Mutating a minibinder against Gp37

The target is the Gp37 protein from Oxalobacteraceae, or possibly one domain of it: MNSAQFGLVGALAELLQAEPALADGRVYRSRARAIGVDMPRAVVVRIERSTSTLADVIGGPTTWASLIHIECYARASGAAPDAEADALVVSVFDRLATSPTLGGAAMSVEPLAGDTLGWDVDELDSKLACITAKFVVMHQTTGRTLT

The starting minibinder is: MSEEERLKEEVLEFRRKVAEEPEKQDEEARERFFRAHERYQEAKRRGASREELRALAEADNGYLELWAIVFRKRREAERRRQ

This is the structural model for those sequences.
Amino acid sequence: MNSAQFGLVGALAELLQAEPALADGRVYRSRARAIGVDMPRAVVVRIERSTSTLADVIGGPTTWASLIHIECYARASGAAPDAEADALVVSVFDRLATSPTLGGAAMSVEPLAGDTLGWDVDELDSKLACITAKFVVMHQTTGRTLT
Amino acid sequence: MSEEERLKEEVLEFRRKVAEEPEKQDEEARERFFRAHERYQEAKRRGASREELRALAEADNGYLELWAIVFRKRREAERRRQ
């Protein structure tokens, strides 16, 4: 049995892998090892934090606010990897707009206002770009459980 | 009063407001969380002290919790109308 948070990350990954798959299907649920030199694009979905509130009535559902990071990596031969990472993050936003409840896994998915996008400085590889998109996802579990 | 005490008092004040009229606080709860989160992330980037980071992290988490409460109450009210 998996937690709602594990299922949420899975639902996001499945959405991004649906046809036509983003990043040629290279969508990962946790930070993989270093992005390979032959990997032109990758998406990593990870949870940063999940905060809960209990219902007023014992036995009522627990409501969660989960902070999710979607990291969009792109590598271009000799060209502008930032432009390709930009296109990938646009596709992520478009895909999320098609499934606002993630097939029932979420009650809402909302971009984190103010700190929505972050561009990472690549200290090791000038041809690798990363744009991280951040979201708050509201969801519920039964009673005081993770499911 | 110290910055830490001010931040805690601001969260407590909004918590009371949420308790009184939760269904009306959706936009404000969102805005307060987004602002608190931005302050916390900025402090992390500049290498702020442990005490400052703790205070900002507590406010950040407090507002996220309050937004989740407001969200739940709004959805419950919407279900009652259906």

Every structure and binding effect described here is predicted by computation, not measured.

1. What does E38S do in helix 2 of the starting binder, which the model cannot place reliably on the target? Prediction: The variant ranks far better and becomes the reference for the next comparison. Ser38 makes no lasting target contact, so the benefit may come from removing a larger, negatively charged side chain that hinders docking.

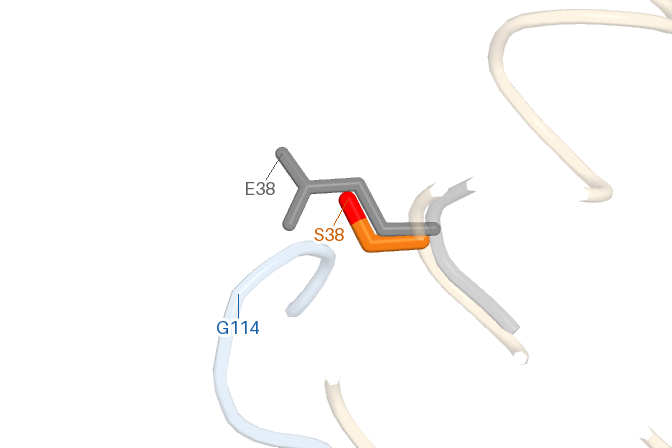
E38S near target Gly114, with the old side chain in gray, the new one in orange and target residues in blue. In every panel, a dashed line is a polar contact in that particular model; the text follows the consensus of the predictions, so the two can differ.

2. Binder Lys73, in helix 3, forms a salt bridge with target Asp56. How does K73R compare? Prediction: It ranks worse, and Lys73 stays. Arginine keeps the bridge and binder Gln41 gains contact with target Asp115, so the contacts do not explain the decline.

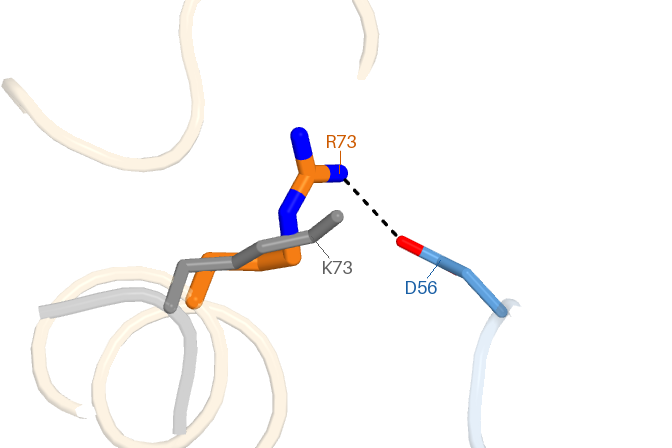
K73R beside target Asp56.

3. What follows from F33Y, where the helix 2 phenylalanine lies against target Leu67 and Leu112? Prediction: The modelled interface deteriorates sharply, leaving no dependable pose. The added hydroxyl probably fits poorly against these leucines, which offer it no side-chain hydrogen bond.

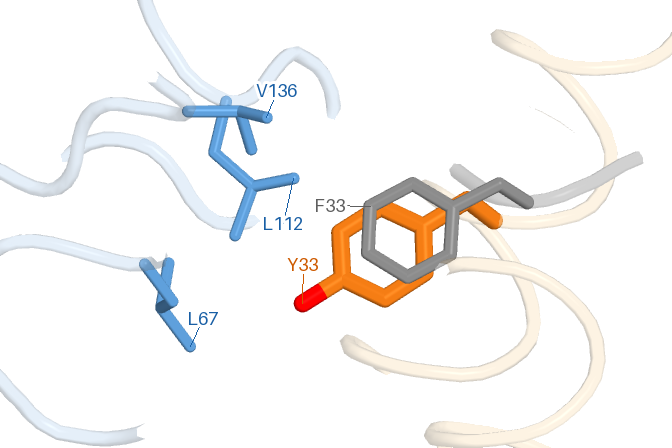
F33Y with target Leu67, Leu112 and Val136.

4. Binder Leu64, in helix 3, rests on target Thr51, Ala65 and Leu67. What is the effect of L64I? Prediction: The variant comes out far behind, and its placement becomes uncertain. Isoleucine is just as hydrophobic but branches closer to the backbone, suggesting that shape matters here.

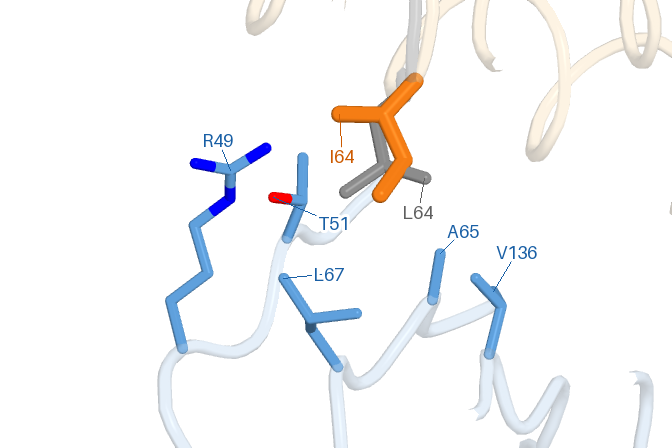
L64I among target Arg49, Thr51, Ala65, Leu67 and Val136.

5. How does F34Y fare, given that this helix 2 ring touches target Leu112 and Ala113? Prediction: The modelled interface improves, and Tyr34 joins the reference. It preserves both contacts and adds a hydrogen bond to target Glu110. Unlike at position 33, the hydroxyl finds a partner, which probably accounts for the gain.

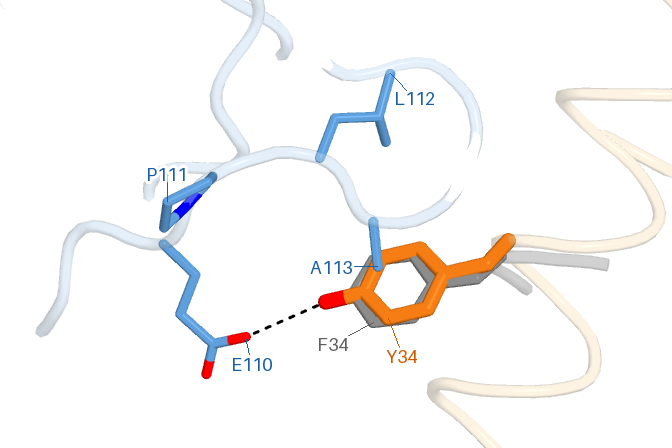
F34Y alongside target Glu110, Pro111, Leu112 and Ala113.

6. Binder Leu12, in helix 1, has no consistent contact with the target. What comes of L12E? Prediction: The ranking is essentially unchanged, and the reference keeps leucine. Glu12 also stays clear of the target, which likely explains why the new charge matters so little.

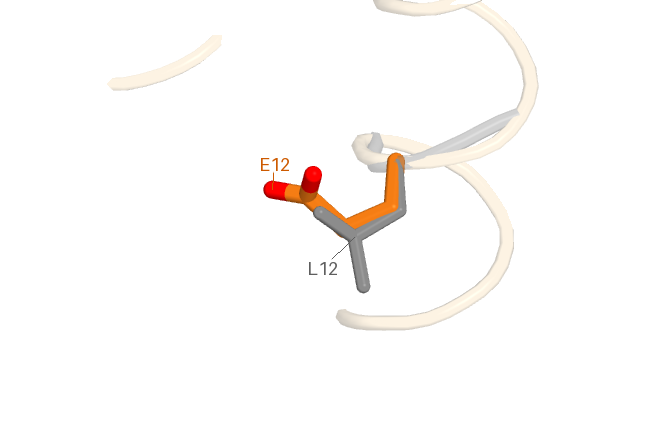
L12E, with no target residue near enough to draw.

7. In helix 2, binder His37 touches target Leu112; in helix 3, Arg75 lies against target Met107 and hydrogen-bonds to its backbone. What does H37Y/R75K do? Prediction: The pair ranks better, and both mutations are carried forward. Tyr37 contacts target Glu48, Leu67, Leu112, Asp115 and Lys134, with hydrogen bonds to Glu48 and Lys134. Lys75 still touches Met107 but lacks the backbone bond. The tyrosine's wider reach is a plausible cause, though neither mutation is tested alone.

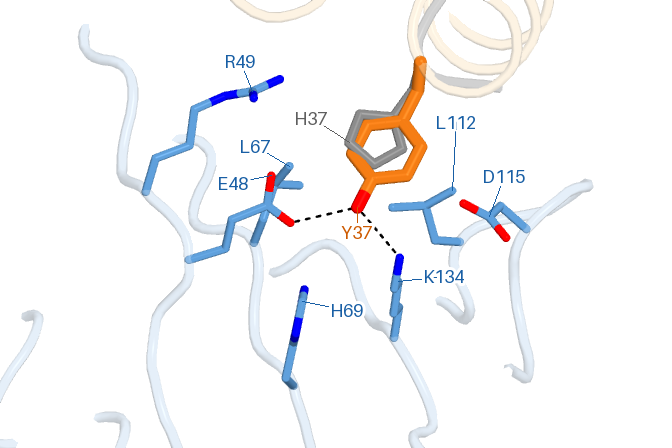
H37Y amid target Glu48, Arg49, Leu67, His69, Leu112, Asp115 and Lys134.

8. What happens with D60I/I69E in helix 3, where Asp60 forms a salt bridge with target Arg49 and Ile69 sits on target Thr53? Prediction: By the model, this variant is much less likely to bind, and no clear pose emerges. One mutation removes the charge partner of Arg49 and the other puts a charge at a packing contact; either or both could be responsible.

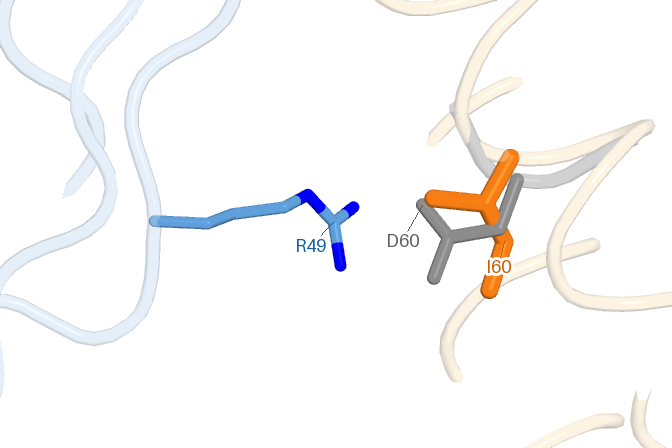
D60I near target Arg49, with the variant overlaid on the reference pose.

9. Binder Tyr34 hydrogen-bonds to target Glu110 and touches Leu112 and Ala113, while binder Leu64 covers target Thr51, Ala65 and Leu67. Where does Y34K/L64N rank? Prediction: It ranks far worse, with no trustworthy placement. Losing an aromatic ring and making a hydrophobic contact polar could each be costly, and this pair cannot separate the two.

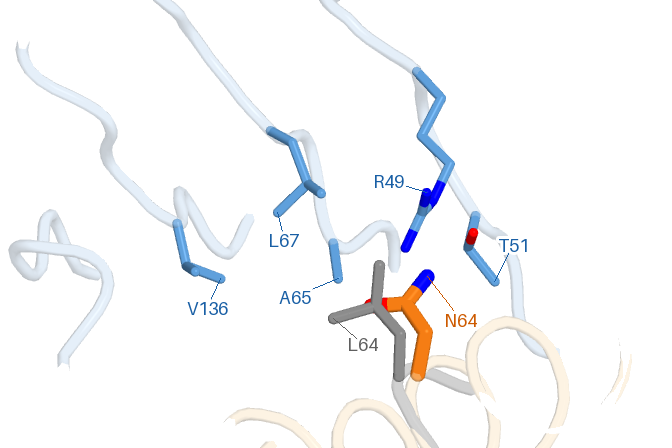
L64N with target Arg49, Thr51, Ala65, Leu67 and Val136, overlaid on the reference pose.

10. What about Y34K alone, replacing the tyrosine that contacts target Glu110, Leu112 and Ala113? Prediction: This is expected to hurt greatly. Lys34 touches target Ala113 and Gly114, without the Leu112 contact or a salt bridge to Glu110, and binder Trp67 loses its contact with Glu110. A flexible chain seems a poor substitute for the ring.

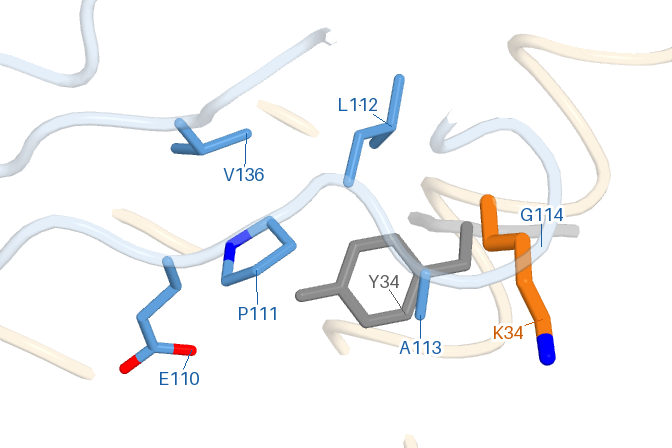
Y34K beside target Glu110, Pro111, Leu112, Ala113, Gly114 and Val136.

11. How does Y34R perform in place of the same ring and its hydrogen bond to target Glu110? Prediction: The variant falls far behind the reference. Arg34 likewise lies on target Ala113 and Gly114. Binder Tyr37 loses its packing on target Glu48 and its bond to Lys134, and binder Leu64 parts from target Leu67. Both phenylalanine and tyrosine reach Leu112 while neither basic residue does, suggesting that a ring helps seat the wider interface.

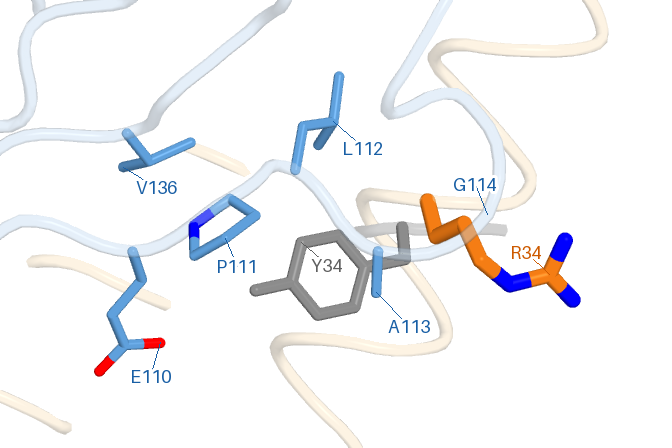
Y34R with target Glu110, Pro111, Leu112, Ala113, Gly114 and Val136.

12. Binder Phe71, in helix 3, spans target Met107, Ser108 and Met138. What does F71Q change? Prediction: The modelled interface deteriorates greatly. Gln71 retains only Met138, probably because a smaller polar side chain cannot cover both methionines. New contacts elsewhere, from binder Tyr34 to the backbone of target Pro111 and from binder Arg72 to target Ala55, do not compensate.

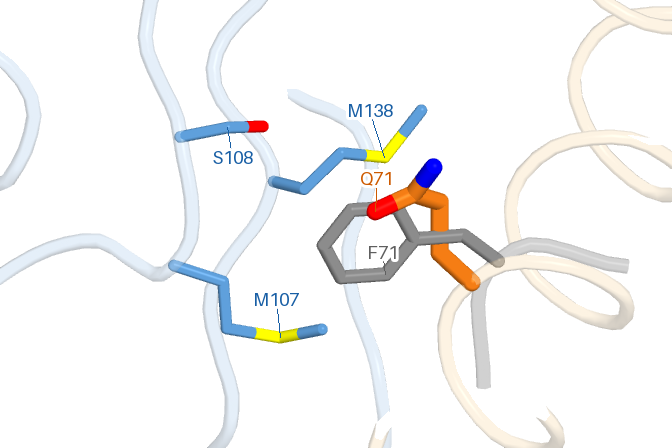
F71Q against target Met107, Ser108 and Met138.

13. In helix 3, binder Glu65 grazes target Thr51, Ser52 and Thr53, and Ile69 rests on Thr53. How does E65D/I69A turn out? Prediction: It ranks much worse, although both shorter residues keep those contacts and the same Pro111 and Ala55 contacts appear as with F71Q. The contacts give no clear explanation. Aspartate's weaker helix preference or alanine's smaller surface might contribute, but neither is isolated.

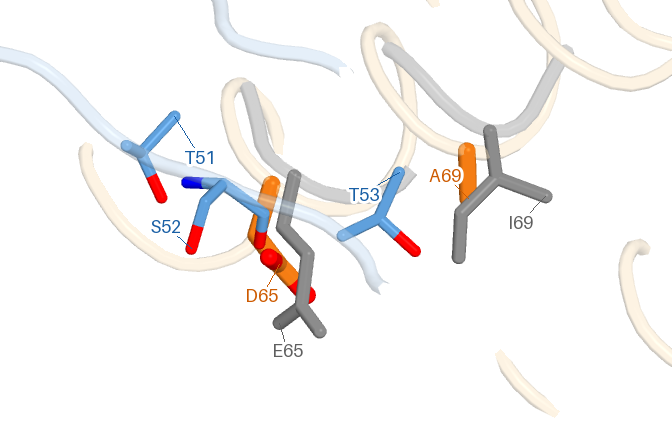
E65D/I69A along target Thr51, Ser52 and Thr53.

14. What is the result of A68E, where the helix 3 alanine only brushes target Thr53, Thr63, Ala65 and Met138? Prediction: The variant comes out far behind. Glu68 presses on target Ser52, Thr53, Thr63 and Ala65 and hydrogen-bonds to both the side chain and backbone of Thr53. Binder Arg72 trades its bond to the target Leu54 backbone for one to Thr53. Burying a charge in a tight space may cost more than the added contacts repay.

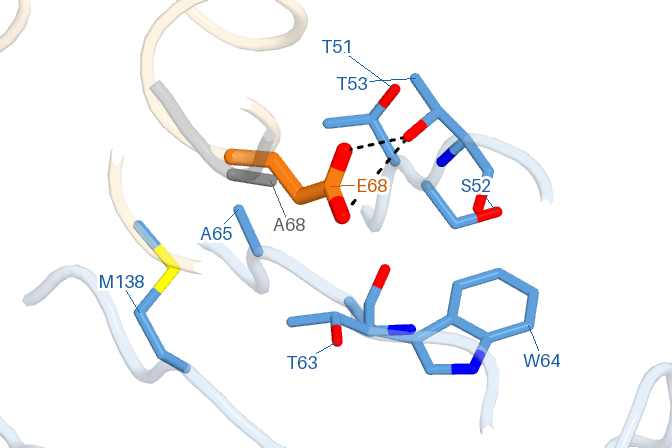
A68E among target Thr51, Ser52, Thr53, Thr63, Trp64, Ala65 and Met138.

15. Binder Glu65 makes only light contact with target Thr51, Ser52 and Thr53. What does E65P bring? Prediction: The model finds binding far less likely and cannot settle on a pose. Proline lacks the backbone NH needed within a helix and may distort helix 3. As the variant containing Asp65 also ranks poorly, helix stability may matter here.

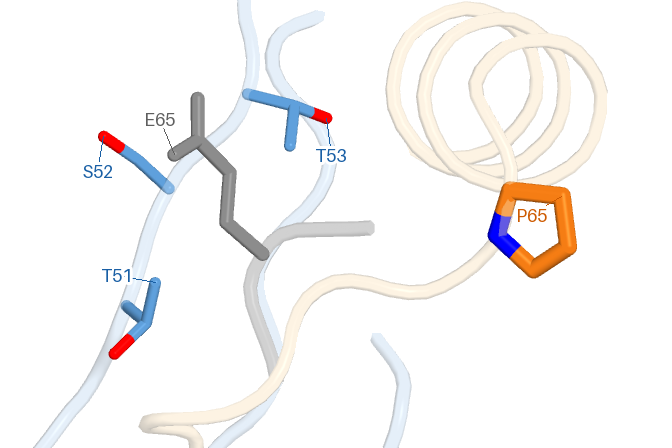
E65P near target Thr51, Ser52 and Thr53, superimposed on the reference pose.

16. What does K75S do to the helix 3 lysine lying against target Met107? Prediction: The variant comes out about level, and Lys75 is retained. Ser75 only skims Met107, suggesting that this contact contributes little.

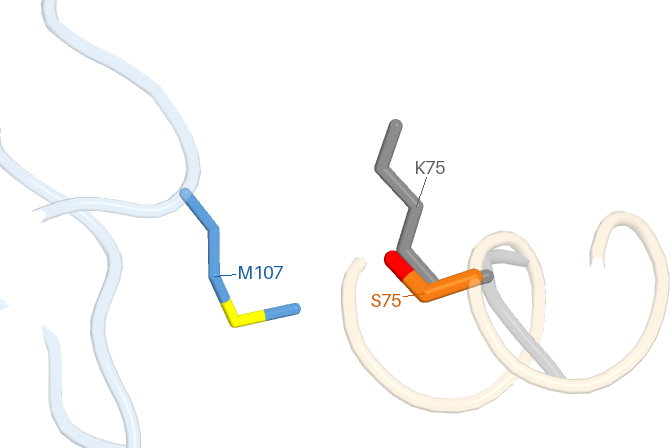
K75S next to target Met107.

The best design overall is the one from variant 7, carrying F34Y/H37Y/E38S/R75K. It ranks far better than the start and has a confidently predicted interface: MSEEERLKEEVLEFRRKVAEEPEKQDEEARERFYRAYSRYQEAKRRGASREELRALAEADNGYLELWAIVFRKRKEAERRRQ

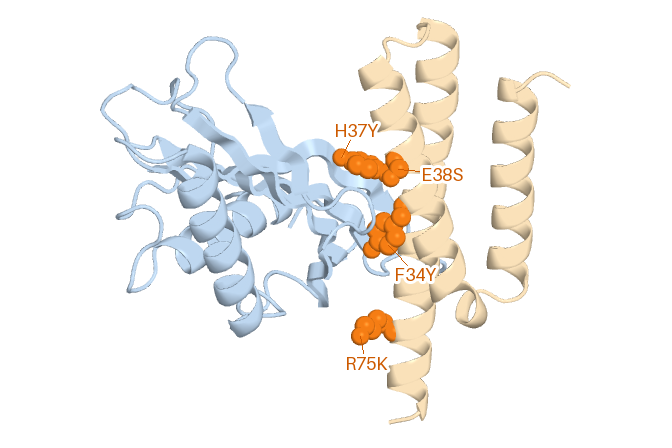
The final complex, with the target in pale blue, the binder in pale orange and side chains that differ from the start as orange spheres.

What does this target want from a binder? The predictions favor two helices laid across its strands and neighboring loops. In helix 2, they favor Phe33 against the target leucines, Tyr34 reaching target Leu112 and Glu110, and serine over glutamate at 38. Tyr37, adopted together with Lys75, bridges target Glu48 and Lys134. In helix 3, they favor leucine's shape at 64, a small residue at 68 and an aromatic ring at 71 over target Met107 and Met138.

The modelled interface also uses binder Trp67 on target Glu110, Val136 and Met138, binder Ile69 on target Thr53, and a hydrogen bond from binder Asn61 to target Thr51. Salt bridges join binder Arg30 to target Glu110, binder Asp60 to target Arg49, and binder Arg72 and Lys73 to target Asp56. Of these residues only Lys73 is tested alone, and it is preferred to arginine.

Positions 12 and 75 appear tolerant. The predictions argue against a hydroxyl on the ring at 33, basic residues at 34, isoleucine at 64, proline at 65, glutamate at 68 and glutamine at 71. Polar groups seem most useful where they find a partner while the surrounding packing stays intact.